User: What is the target, and where does the binder sit on it?

Reply: It is a helix-turn-helix transcriptional regulator from Macrococcus, possibly just one domain of it. The binder, an antibody Fv, is modelled against a helical surface and its adjoining loops, where charged side chains lie beside a nonpolar patch. Structures and the effects of edits are all inferred from predictions, not measured.

User: Here are the sequences, with residues numbered sequentially along each chain.

Target: MDLIKPPNLKLKQYMIEHDIKQKELAKVLGITQSLFSQKINENRSTFSLEEVRLLCAYLGLNMHEYFFEENVPKLGLKIKED

Starting design: VH: QVQLQESGAEVMKPGASVKISCKATGYTFIRDFIEWVKQRPGHGLEWIGEILPLNGFTYYNEKFKGKATFTADTSSNTAYMQLSSLTSEDSAVYYCARAPNKGGYWGQGTTLTVSS VL: DIELTQSPATLSVTPGDSVSLSCRASQSVSNDLHWYQQKSHESPRLLIKYVNRLMSGIPSRFSGSGSGTDFTLSINSVETEDFGMYFCQQTKSDTDTFGGGTKLEIK

Predicted structure:
């Protein structure tokens, strides 16, 4: 289709760099790992605003930078300092 | 420096309850799970479960459901594990710890002795 | 629960020997396998995370290998401070488990 960039790429990259598995974040959200996988890949499900807030609170991430700049070619942006 | 400081040794009678504390310093307490682990002499290590202080999420190893209860006090950066209905099988060293991806830091251990 | 079986239970060696400690999982744990050292009267110390990633401050004589179900901790030229217990831990499943341990002792 026209998916040039994977959904939630900055979050996925952050997870790899910091040894954070989907299982860990699924626990943070109180959902199954299967459902987390669907949400992070935007496979018939997406993160709710409350889930985004909780993930950012847990990880210390800037919400706008990681969740609201999608579909813009910003690969290689440095991770916001905590 | 990340440090997990546990409460002191306890001697208890069967049927009692005990609460072990784990005070965390050197990192943002609410942004990390606290794991609890049991070690009996000659029996290795058993994972009891974990708590996330951020939202109070807990997960327990099925073997310890009904035995262990986790809480956390974010104002004092302290996690707690309560063990209920103590028996001699609960005599062990109990550790609080952080997961390997978070440095794998462990408390010094709390020795619990349950004797009649 | 994913069962971890460590072998041998006891390994008697002379300082300077090189050794390998085995950890076998009852089902795949992917790369979510970690190694700890525990000396007498001390808390466990994380040596290696994710199969082969040496923790800061751990001597380079320690290394790890394996994948899936079969994992090895290697110590090249054992030193006297290396004697103690060694445990593997899996973090793949929702319930973590540890191996039964290998005691490394002086011959």
């Amino acid at each position: 289709m026209d998916l040039i960039k994977p959904p939630n790429l900055k979050l996925k990259q952050y997870m790899i760099e910091h040894d954070i598995k989907q299982k860990e974040l699924a626990k943070v959200l109180g959902i199954t790992q299967s459902l987390f996988s669907q949400k992070i890949n935007e496979n018939r499900s997406t993160f709710s605003l409350e889930e985004v807030r909780l993930l950012c609170a847990y990880l210390g991430l800037n919400m706008h930078e990681y969740f609201f700049e999608e579909n813009v070619p910003k690969l290689g942006l440095k991770i916001k300092e905590d | 420096q990340v440090q997990l400081q546990e409460s002191g040794a306890e001697v208890m009678k069967p049927g009692a309850s005990v609460k072990i504390s784990c005070k965390a310093t050197g990192y943002t307490f609410i942004r990390d799970f606290i794991e609890w682990v049991k070690q009996r002499p000659g029996h290795g290590l058993e994972w009891i479960g974990e708590i996330l202080p951020l939202n109070g999420f807990t997960y327990y190893n099925e073997k310890f459901k009904g035995k262990a209860t986790f809480t956390a006090d974010t104002s004092s950066n302290t996690a707690y594990m309560q063990l209920s209905s103590l028996t001699s099988e609960d005599s062990a060293v109990y550790y609080c710890a952080r997961a390997p991806n978070k440095g794998g830091y462990w408390g010094q251990g709390t020795t619990l002795t349950v004797s009649s | 629960d994913i069962e971890l079986t460590q072998s041998p239970a006891t390994l008697s060696v002379t300082p300077g020997d090189s050794v390998s400690l085995s950890c076998r999982a009852s089902q795949s744990v992917s790369n979510d396998l970690h190694w700890y050292q525990q000396k007498s009267h001390e808390s466990p110390r994380l040596l290696i995370k994710y199969v082969n990633r040496l923790m800061s401050g751990i001597p380079s004589r320690f290394s790890g290998s394996g994948s899936g179900t079969d994992f090895t901790l290697s110590i090249n030229s054992v030193e006297t401070e290396d004697f103690g217990m060694y445990f593997c831990q899996q973090t793949k499943s929702d319930t973590d488990t540890f191996g039964g341990g290998t005691k490394l002792e002086i011959k």

How do they meet?

Reply: The heavy chain covers the target's Val28, Leu54 and Tyr58 and pairs charges with its Glu24 and Lys27. The light chain meets the target's Asp19, Lys21 and Lys23. Each round is compared with the parent, the best design so far.

User: The first round is heavy-chain N55V. Asn55 hydrogen-bonds to the backbone of target Val28. Is the edit predicted to improve binding, or is it a liability?

Reply: It's predicted to improve binding, and this becomes the parent. Val55 gives up the hydrogen bond and rests against target Leu54. In this setting, a small nonpolar contact may be worth more than the polar one.

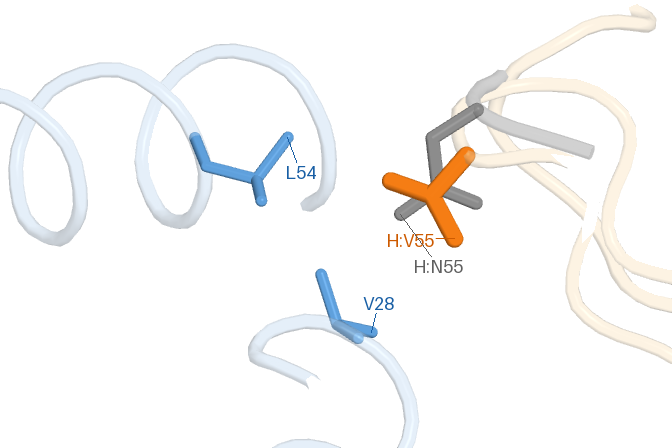
Heavy-chain N55V near target Val28 and Leu54, with the old side chain gray, the new one orange and target residues blue. In every panel, a dashed line is a polar contact in that particular model; the description keeps to bonds found in a majority of the models.

User: Next come heavy-chain F33Y and V55T with light-chain S93F. Phe33 lies against target Lys27 and Tyr58, Val55 against target Leu54, and Ser93 grazes target Lys23. Is this likely to make the binder stickier?

Reply: No, it's predicted to be far less sticky, so the parent stays. The variant has no reliable modelled placement, leaving no contacts to interpret. Both heavy-chain edits add hydroxyls near nonpolar surface, which could be costly, but no edit can be singled out.

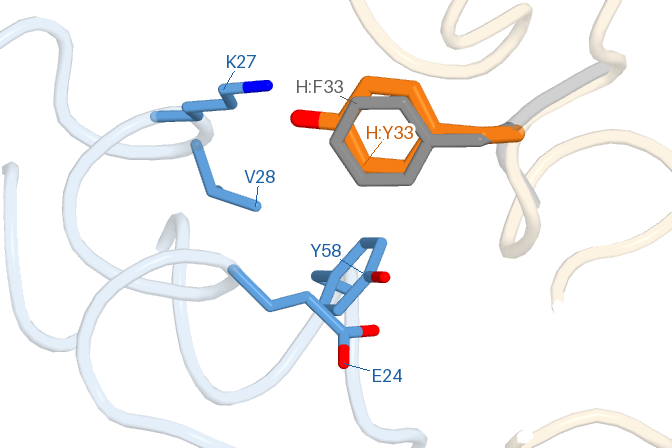
Heavy-chain F33Y with target Glu24, Lys27, Val28 and Tyr58.

User: Take light-chain S93Y alone, again replacing the serine that grazes target Lys23. Would it be a stronger or a weaker candidate?

Reply: Neither; it seems equivalent in the prediction and isn't kept. Tyr93 makes a backbone hydrogen bond to Lys23. That needs no particular side chain, which may be why the ring adds nothing.

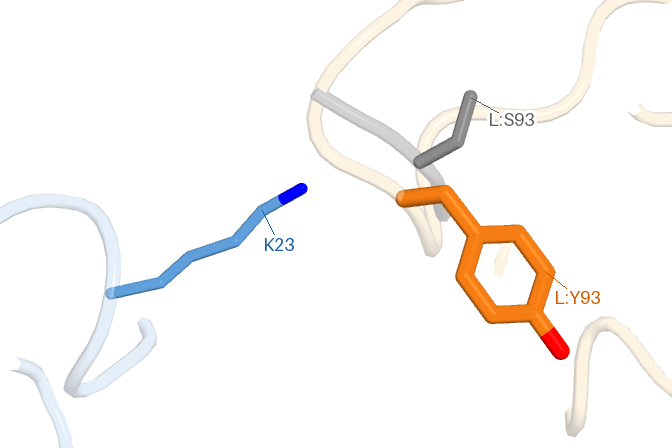
Light-chain S93Y beside target Lys23.

User: Heavy-chain Leu54 sits against target Tyr58. Is L54D a gain or a loss for binding?

Reply: A large predicted loss, and it's dropped. Asp54 finds no steady partner. Hydrogen bonds from heavy-chain Lys102 to target Tyr58 and from the light-chain Lys92 backbone to target Lys23 also go. Heavy-chain Phe33 gains contact with target Val28, and light-chain Asp96 a salt bridge to Lys23, without making up for it. A carboxylate probably suits this nonpolar patch poorly, since it must shed water with no opposite charge in return.

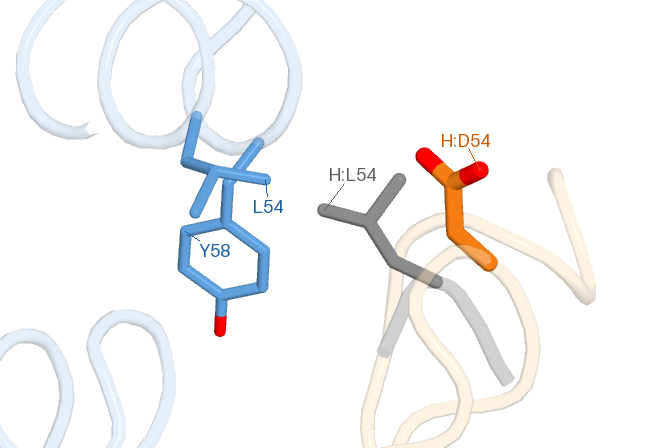
Heavy-chain L54D with target Leu54 and Tyr58.

User: Now heavy-chain L54K, F57Q and N101H. Leu54 contacts target Tyr58, Phe57 leans on target Lys27, and Asn101 hydrogen-bonds to target Glu24 and the Asp19 backbone. Do they improve binding, or are they a liability?

Reply: They're a serious predicted liability and are discarded. Lys54 only brushes target Ala57, Gln57 skims target Lys27 through Gly30, and His101 keeps the Glu24 bond but not the Asp19 one. Heavy-chain Glu50 and Tyr59 gain contact with Lys27, while other links to target Asp19, Leu54 and Tyr58 vanish. The result fits a need for nonpolar character at heavy-chain 54, though the other edits may share the blame.

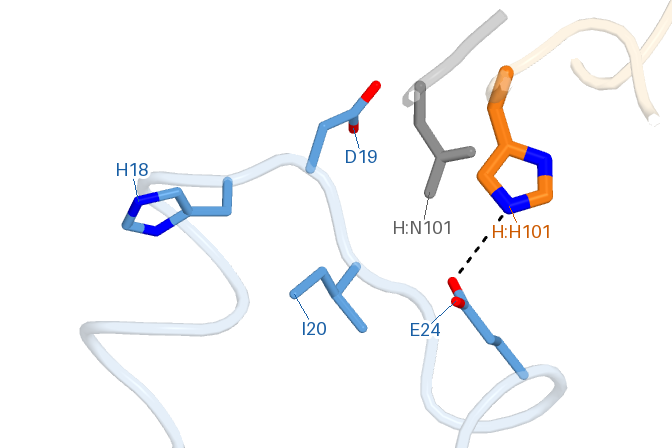
Heavy-chain N101H with target His18, Asp19, Ile20 and Glu24.

User: What about heavy-chain F33N and F57W with light-chain K92R? Both phenylalanines contact target Lys27, Phe33 also meets target Tyr58, and the Lys92 backbone bonds to target Lys23. Likely stickier?

Reply: No, likely far less sticky by prediction, and the parent stands. The model can't place this variant with confidence. Losing the Phe33 ring might leave a gap in the interface, but that edit isn't tested alone.

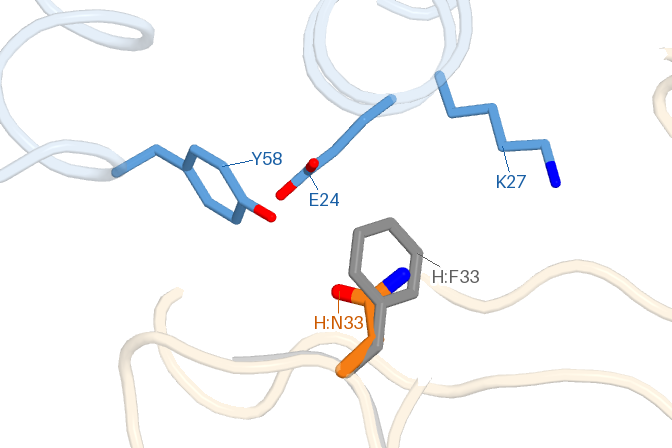
Heavy-chain F33N with target Glu24, Lys27 and Tyr58.

User: In the parent, heavy-chain Arg31 lightly touches target Ala57 through Gly60. Would R31V be a stronger or a weaker candidate?

Reply: Neither; the two are predicted to be about equal, so Arg31 stays. Val31 settles against target Tyr58. Such different side chains faring alike suggests a tolerant position.

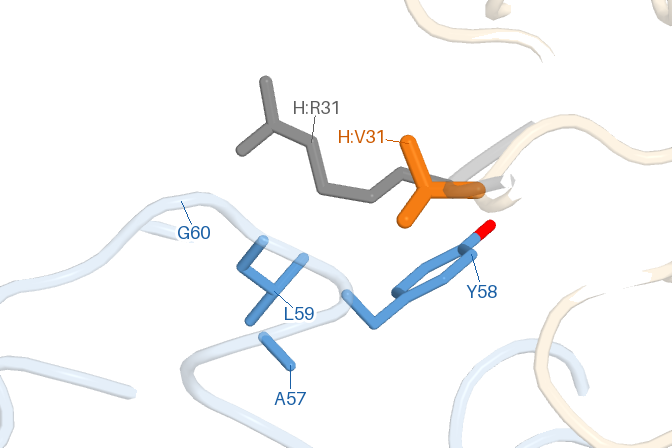
Heavy-chain R31V with target Ala57, Tyr58, Leu59 and Gly60.

User: The next round combines heavy-chain F33V, L52F and F57W. Phe33 contacts target Lys27 and Tyr58, Leu52 target Val28 and Tyr58, and Phe57 target Lys27. Gain or loss?

Reply: Seemingly a large loss in computed binding, and none is kept. No trustworthy arrangement of the complex emerges. All these side chains remain largely nonpolar, so shape may matter as much as greasiness, though the culprit is unclear.

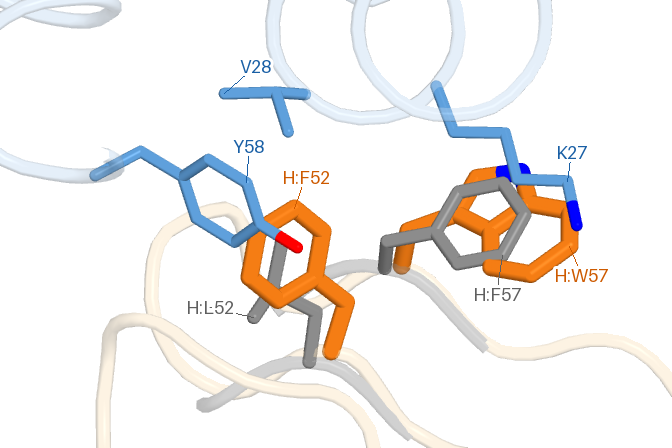
Heavy-chain L52F and F57W, laid onto the parent's pose, with target Lys27, Val28 and Tyr58.

User: Heavy-chain F57R by itself also replaces the ring lying on target Lys27. Improvement or liability?

Reply: A predicted improvement, and it's the new parent. Arg57 hydrogen-bonds to the backbone of target Val28 and lies against target Gly30. Heavy-chain Tyr59 gains a bond to the Lys27 backbone, Glu50 draws against Lys27, and Phe33 reaches Val28. Backbone carbonyls at the end of a helix often lack partners, and arginine's long hydrogen-bond donor plausibly supplies one.

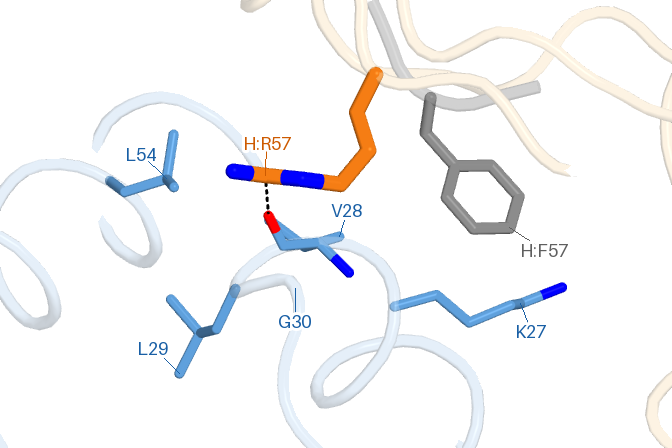
Heavy-chain F57R with target Lys27, Val28, Leu29, Gly30 and Leu54.

User: Heavy-chain Thr28 has no steady contact with the target. Is T28N likely to make the binder stickier?

Reply: No, predicted binding is about unchanged, and Thr28 stays. Asn28 is just as detached, which probably explains it. A backbone hydrogen bond appears between light-chain Asp94 and target Lys27, without evident benefit.

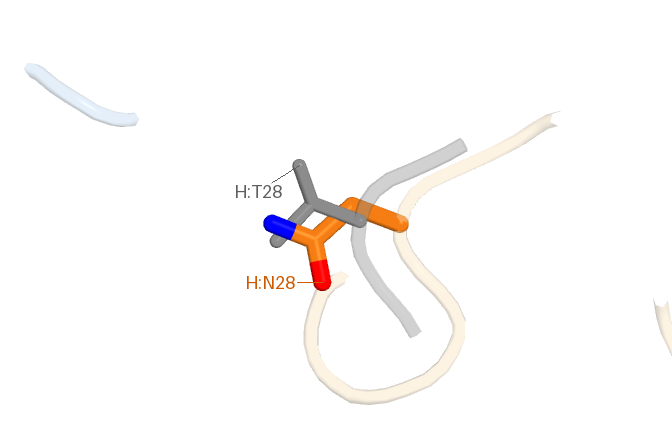
Heavy-chain T28N, with no target residue near enough to draw.

User: Light-chain Asn31 hydrogen-bonds to target Lys21. Would N31D be stronger or weaker?

Reply: Neither; it seems equivalent in the model and isn't adopted. Asp31 forms a salt bridge with Lys21. Light-chain Asp32 already pairs with that lysine, so further negative charge may add little.

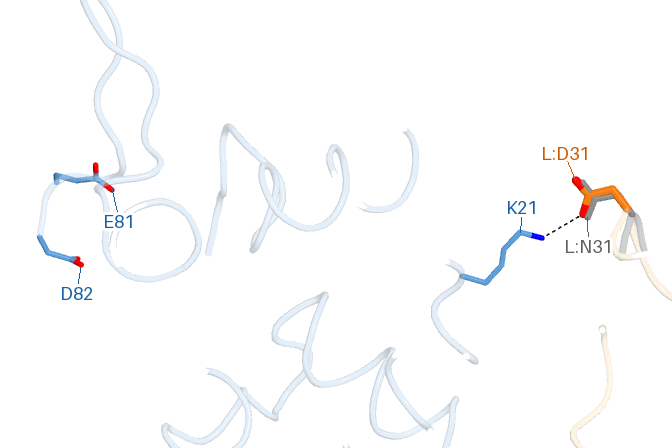
Light-chain N31D with target Lys21, Glu81 and Asp82.

User: Heavy-chain Val55 now only grazes target Leu54. Is going back with V55N a gain or a loss?

Reply: Seemingly neither; a predicted wash, so Val55 stays. Asn55 brushes target Val28 and Leu54 without regaining its hydrogen bond. Valine's earlier advantage appears to depend on context, perhaps fading now that heavy-chain Arg57 holds this edge of the site.

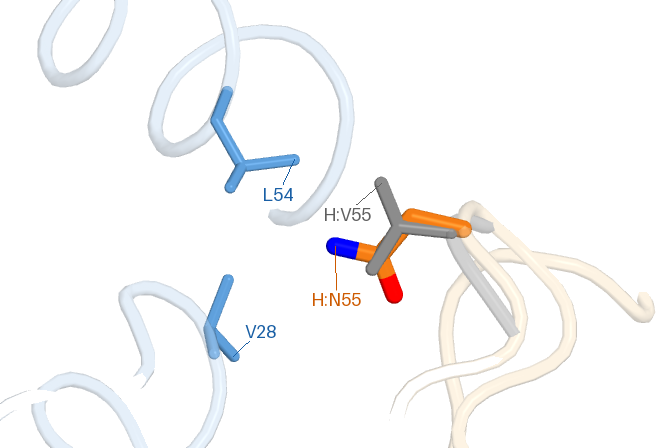
Heavy-chain V55N with target Val28 and Leu54.

User: Heavy-chain Tyr59 lies along target Lys27 and hydrogen-bonds to its backbone. Does Y59F improve binding, or is it a liability?

Reply: Neither; it's predicted to be neutral, and the parent is unchanged. Phe59 loses the bond but still covers Lys27, so the hydroxyl appears dispensable.

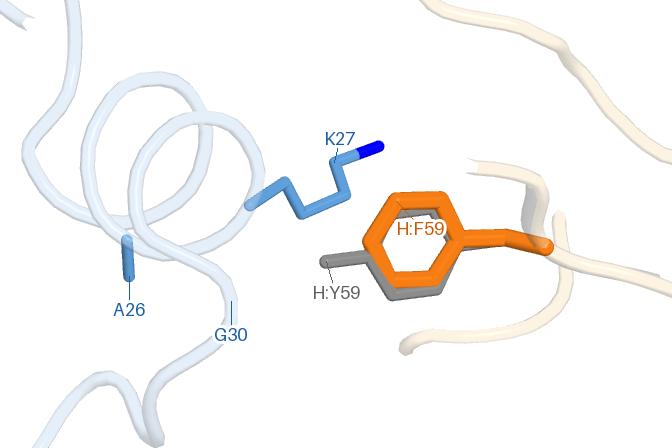
Heavy-chain Y59F with target Ala26, Lys27 and Gly30.

User: Consider heavy-chain E50P, L52E and Y59E. Glu50 rests against target Lys27 and salt-bridges it, Leu52 contacts target Val28 and Tyr58, and Tyr59 holds Lys27 as before. Likely stickier?

Reply: No, it's expected to be far less sticky and is set aside. Pro50 hardly reaches Lys27, Glu52 keeps Tyr58 but loses Val28, and Glu59 touches Lys27 without replacing the salt bridge. Light-chain Asn31 also loses its bond to target Lys21. The missing charge pair, a charge on the nonpolar patch and proline in a strand could each contribute.

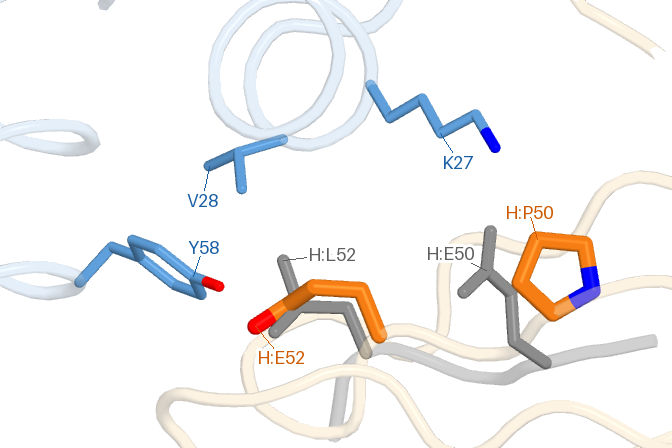
Heavy-chain L52E and E50P with target Lys27, Val28 and Tyr58.

User: Light-chain Tyr50 rests on target Asp19. Would Y50H be a stronger or a weaker candidate?

Reply: Neither; the prediction is about level, so Tyr50 stays. His50 makes the same contact, suggesting that either flat ring serves.

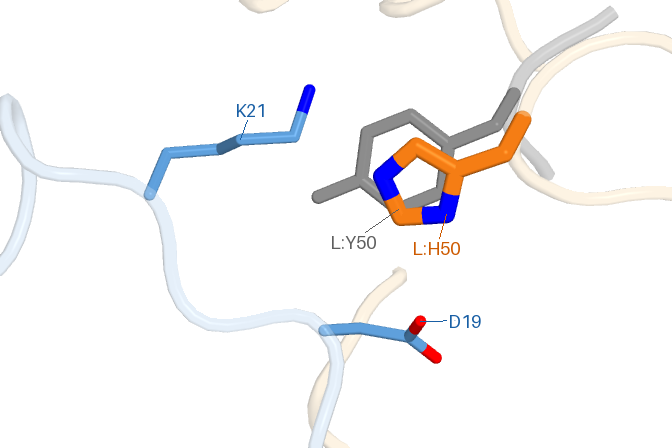
Light-chain Y50H with target Asp19 and Lys21.

User: Next are heavy-chain D32T and light-chain N52S and T95P. That Asp32 sits close to the like charge of target Glu24, while Asn52 and Thr95 have no steady target contact. Gain or loss?

Reply: Seemingly a gain in predicted binding, and all three enter the parent. Thr32 grazes target Tyr58, while Ser52 and Pro95 stay off the target. Light-chain Asp94 gains salt bridges to target Lys23 and Lys27. Meanwhile, heavy-chain Glu50 sits less snugly on Lys27, and the hydrogen bonds from heavy-chain Lys102 to Tyr58 and light-chain Ser93 to Lys23 go. Relieved repulsion may help, as may proline shaping the loop around Asp94, but their shares can't be separated.

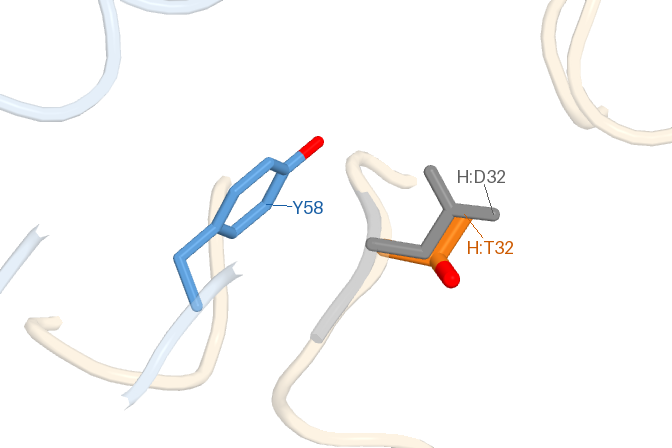
Heavy-chain D32T beside target Tyr58.

User: Light-chain Asp32 salt-bridges target Lys21. Does D32S improve binding, or is it a liability?

Reply: Neither; it's neutral in the prediction and isn't carried forward. Ser32 only skims Lys21, but light-chain Tyr50 moves against that lysine and heavy-chain Glu50 against target Lys27. These contacts may compensate, or the salt bridge may simply be worth little.

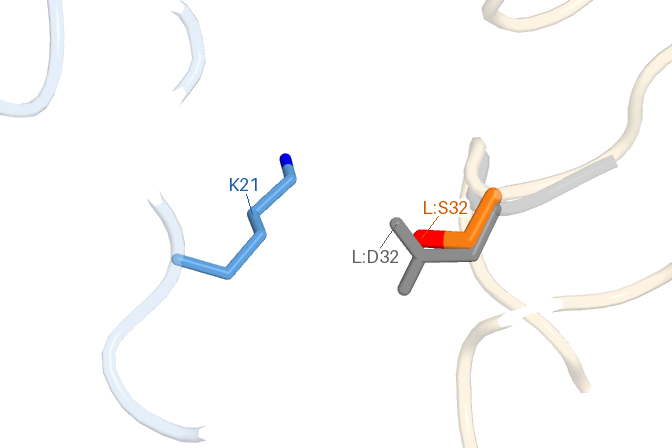
Light-chain D32S beside target Lys21.

User: Which design comes out best overall?

Reply: The one with heavy-chain D32T, N55V and F57R and light-chain N52S and T95P. It is predicted to bind far better than the start, with a confidently modelled interface.

Its sequence: VH: QVQLQESGAEVMKPGASVKISCKATGYTFIRTFIEWVKQRPGHGLEWIGEILPLVGRTYYNEKFKGKATFTADTSSNTAYMQLSSLTSEDSAVYYCARAPNKGGYWGQGTTLTVSS VL: DIELTQSPATLSVTPGDSVSLSCRASQSVSNDLHWYQQKSHESPRLLIKYVSRLMSGIPSRFSGSGSGTDFTLSINSVETEDFGMYFCQQTKSDPDTFGGGTKLEIK

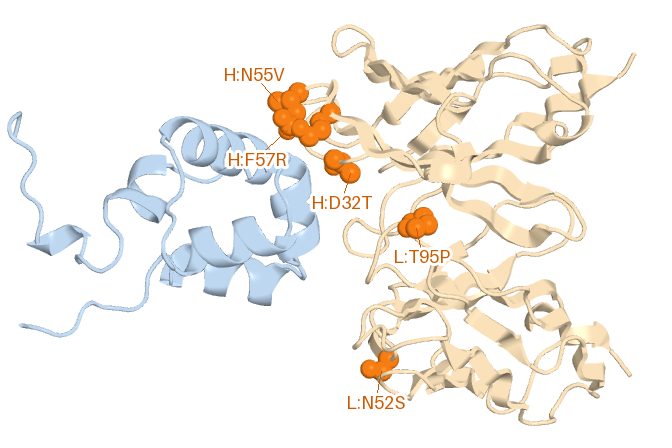
The whole final complex, with the target pale blue, the binder pale orange and side chains that differ from the start as orange spheres.

User: So what does this target want from a binder?

Reply: The predictions favor nonpolar cover for target Val28, Leu54 and Tyr58, supplied by heavy-chain Phe33, Leu52 and Leu54. The evidence is clearest for heavy-chain Leu54, since the other two change only alongside further edits. At the patch's edge, they favor arginine at heavy-chain 57, reaching the target's Val28 backbone.

Around that core, the best model matches charges. Heavy-chain Glu50 and light-chain Asp94 and Asp96 meet the target's Lys23 and Lys27 region, heavy-chain Asn101 and Lys102 meet target Glu24, and light-chain Lys49 and Arg53 meet target Asp19. These are modelled contacts whose individual worth is untested. Heavy-chain 28, 31 and 59 and light-chain 31, 32, 50 and 93 tolerate the replacements tried, as does heavy-chain 55 once Arg57 is present.

The predictions argue against charge on the nonpolar patch, against reshaping several core side chains at once and, more tentatively, against an acid beside target Glu24.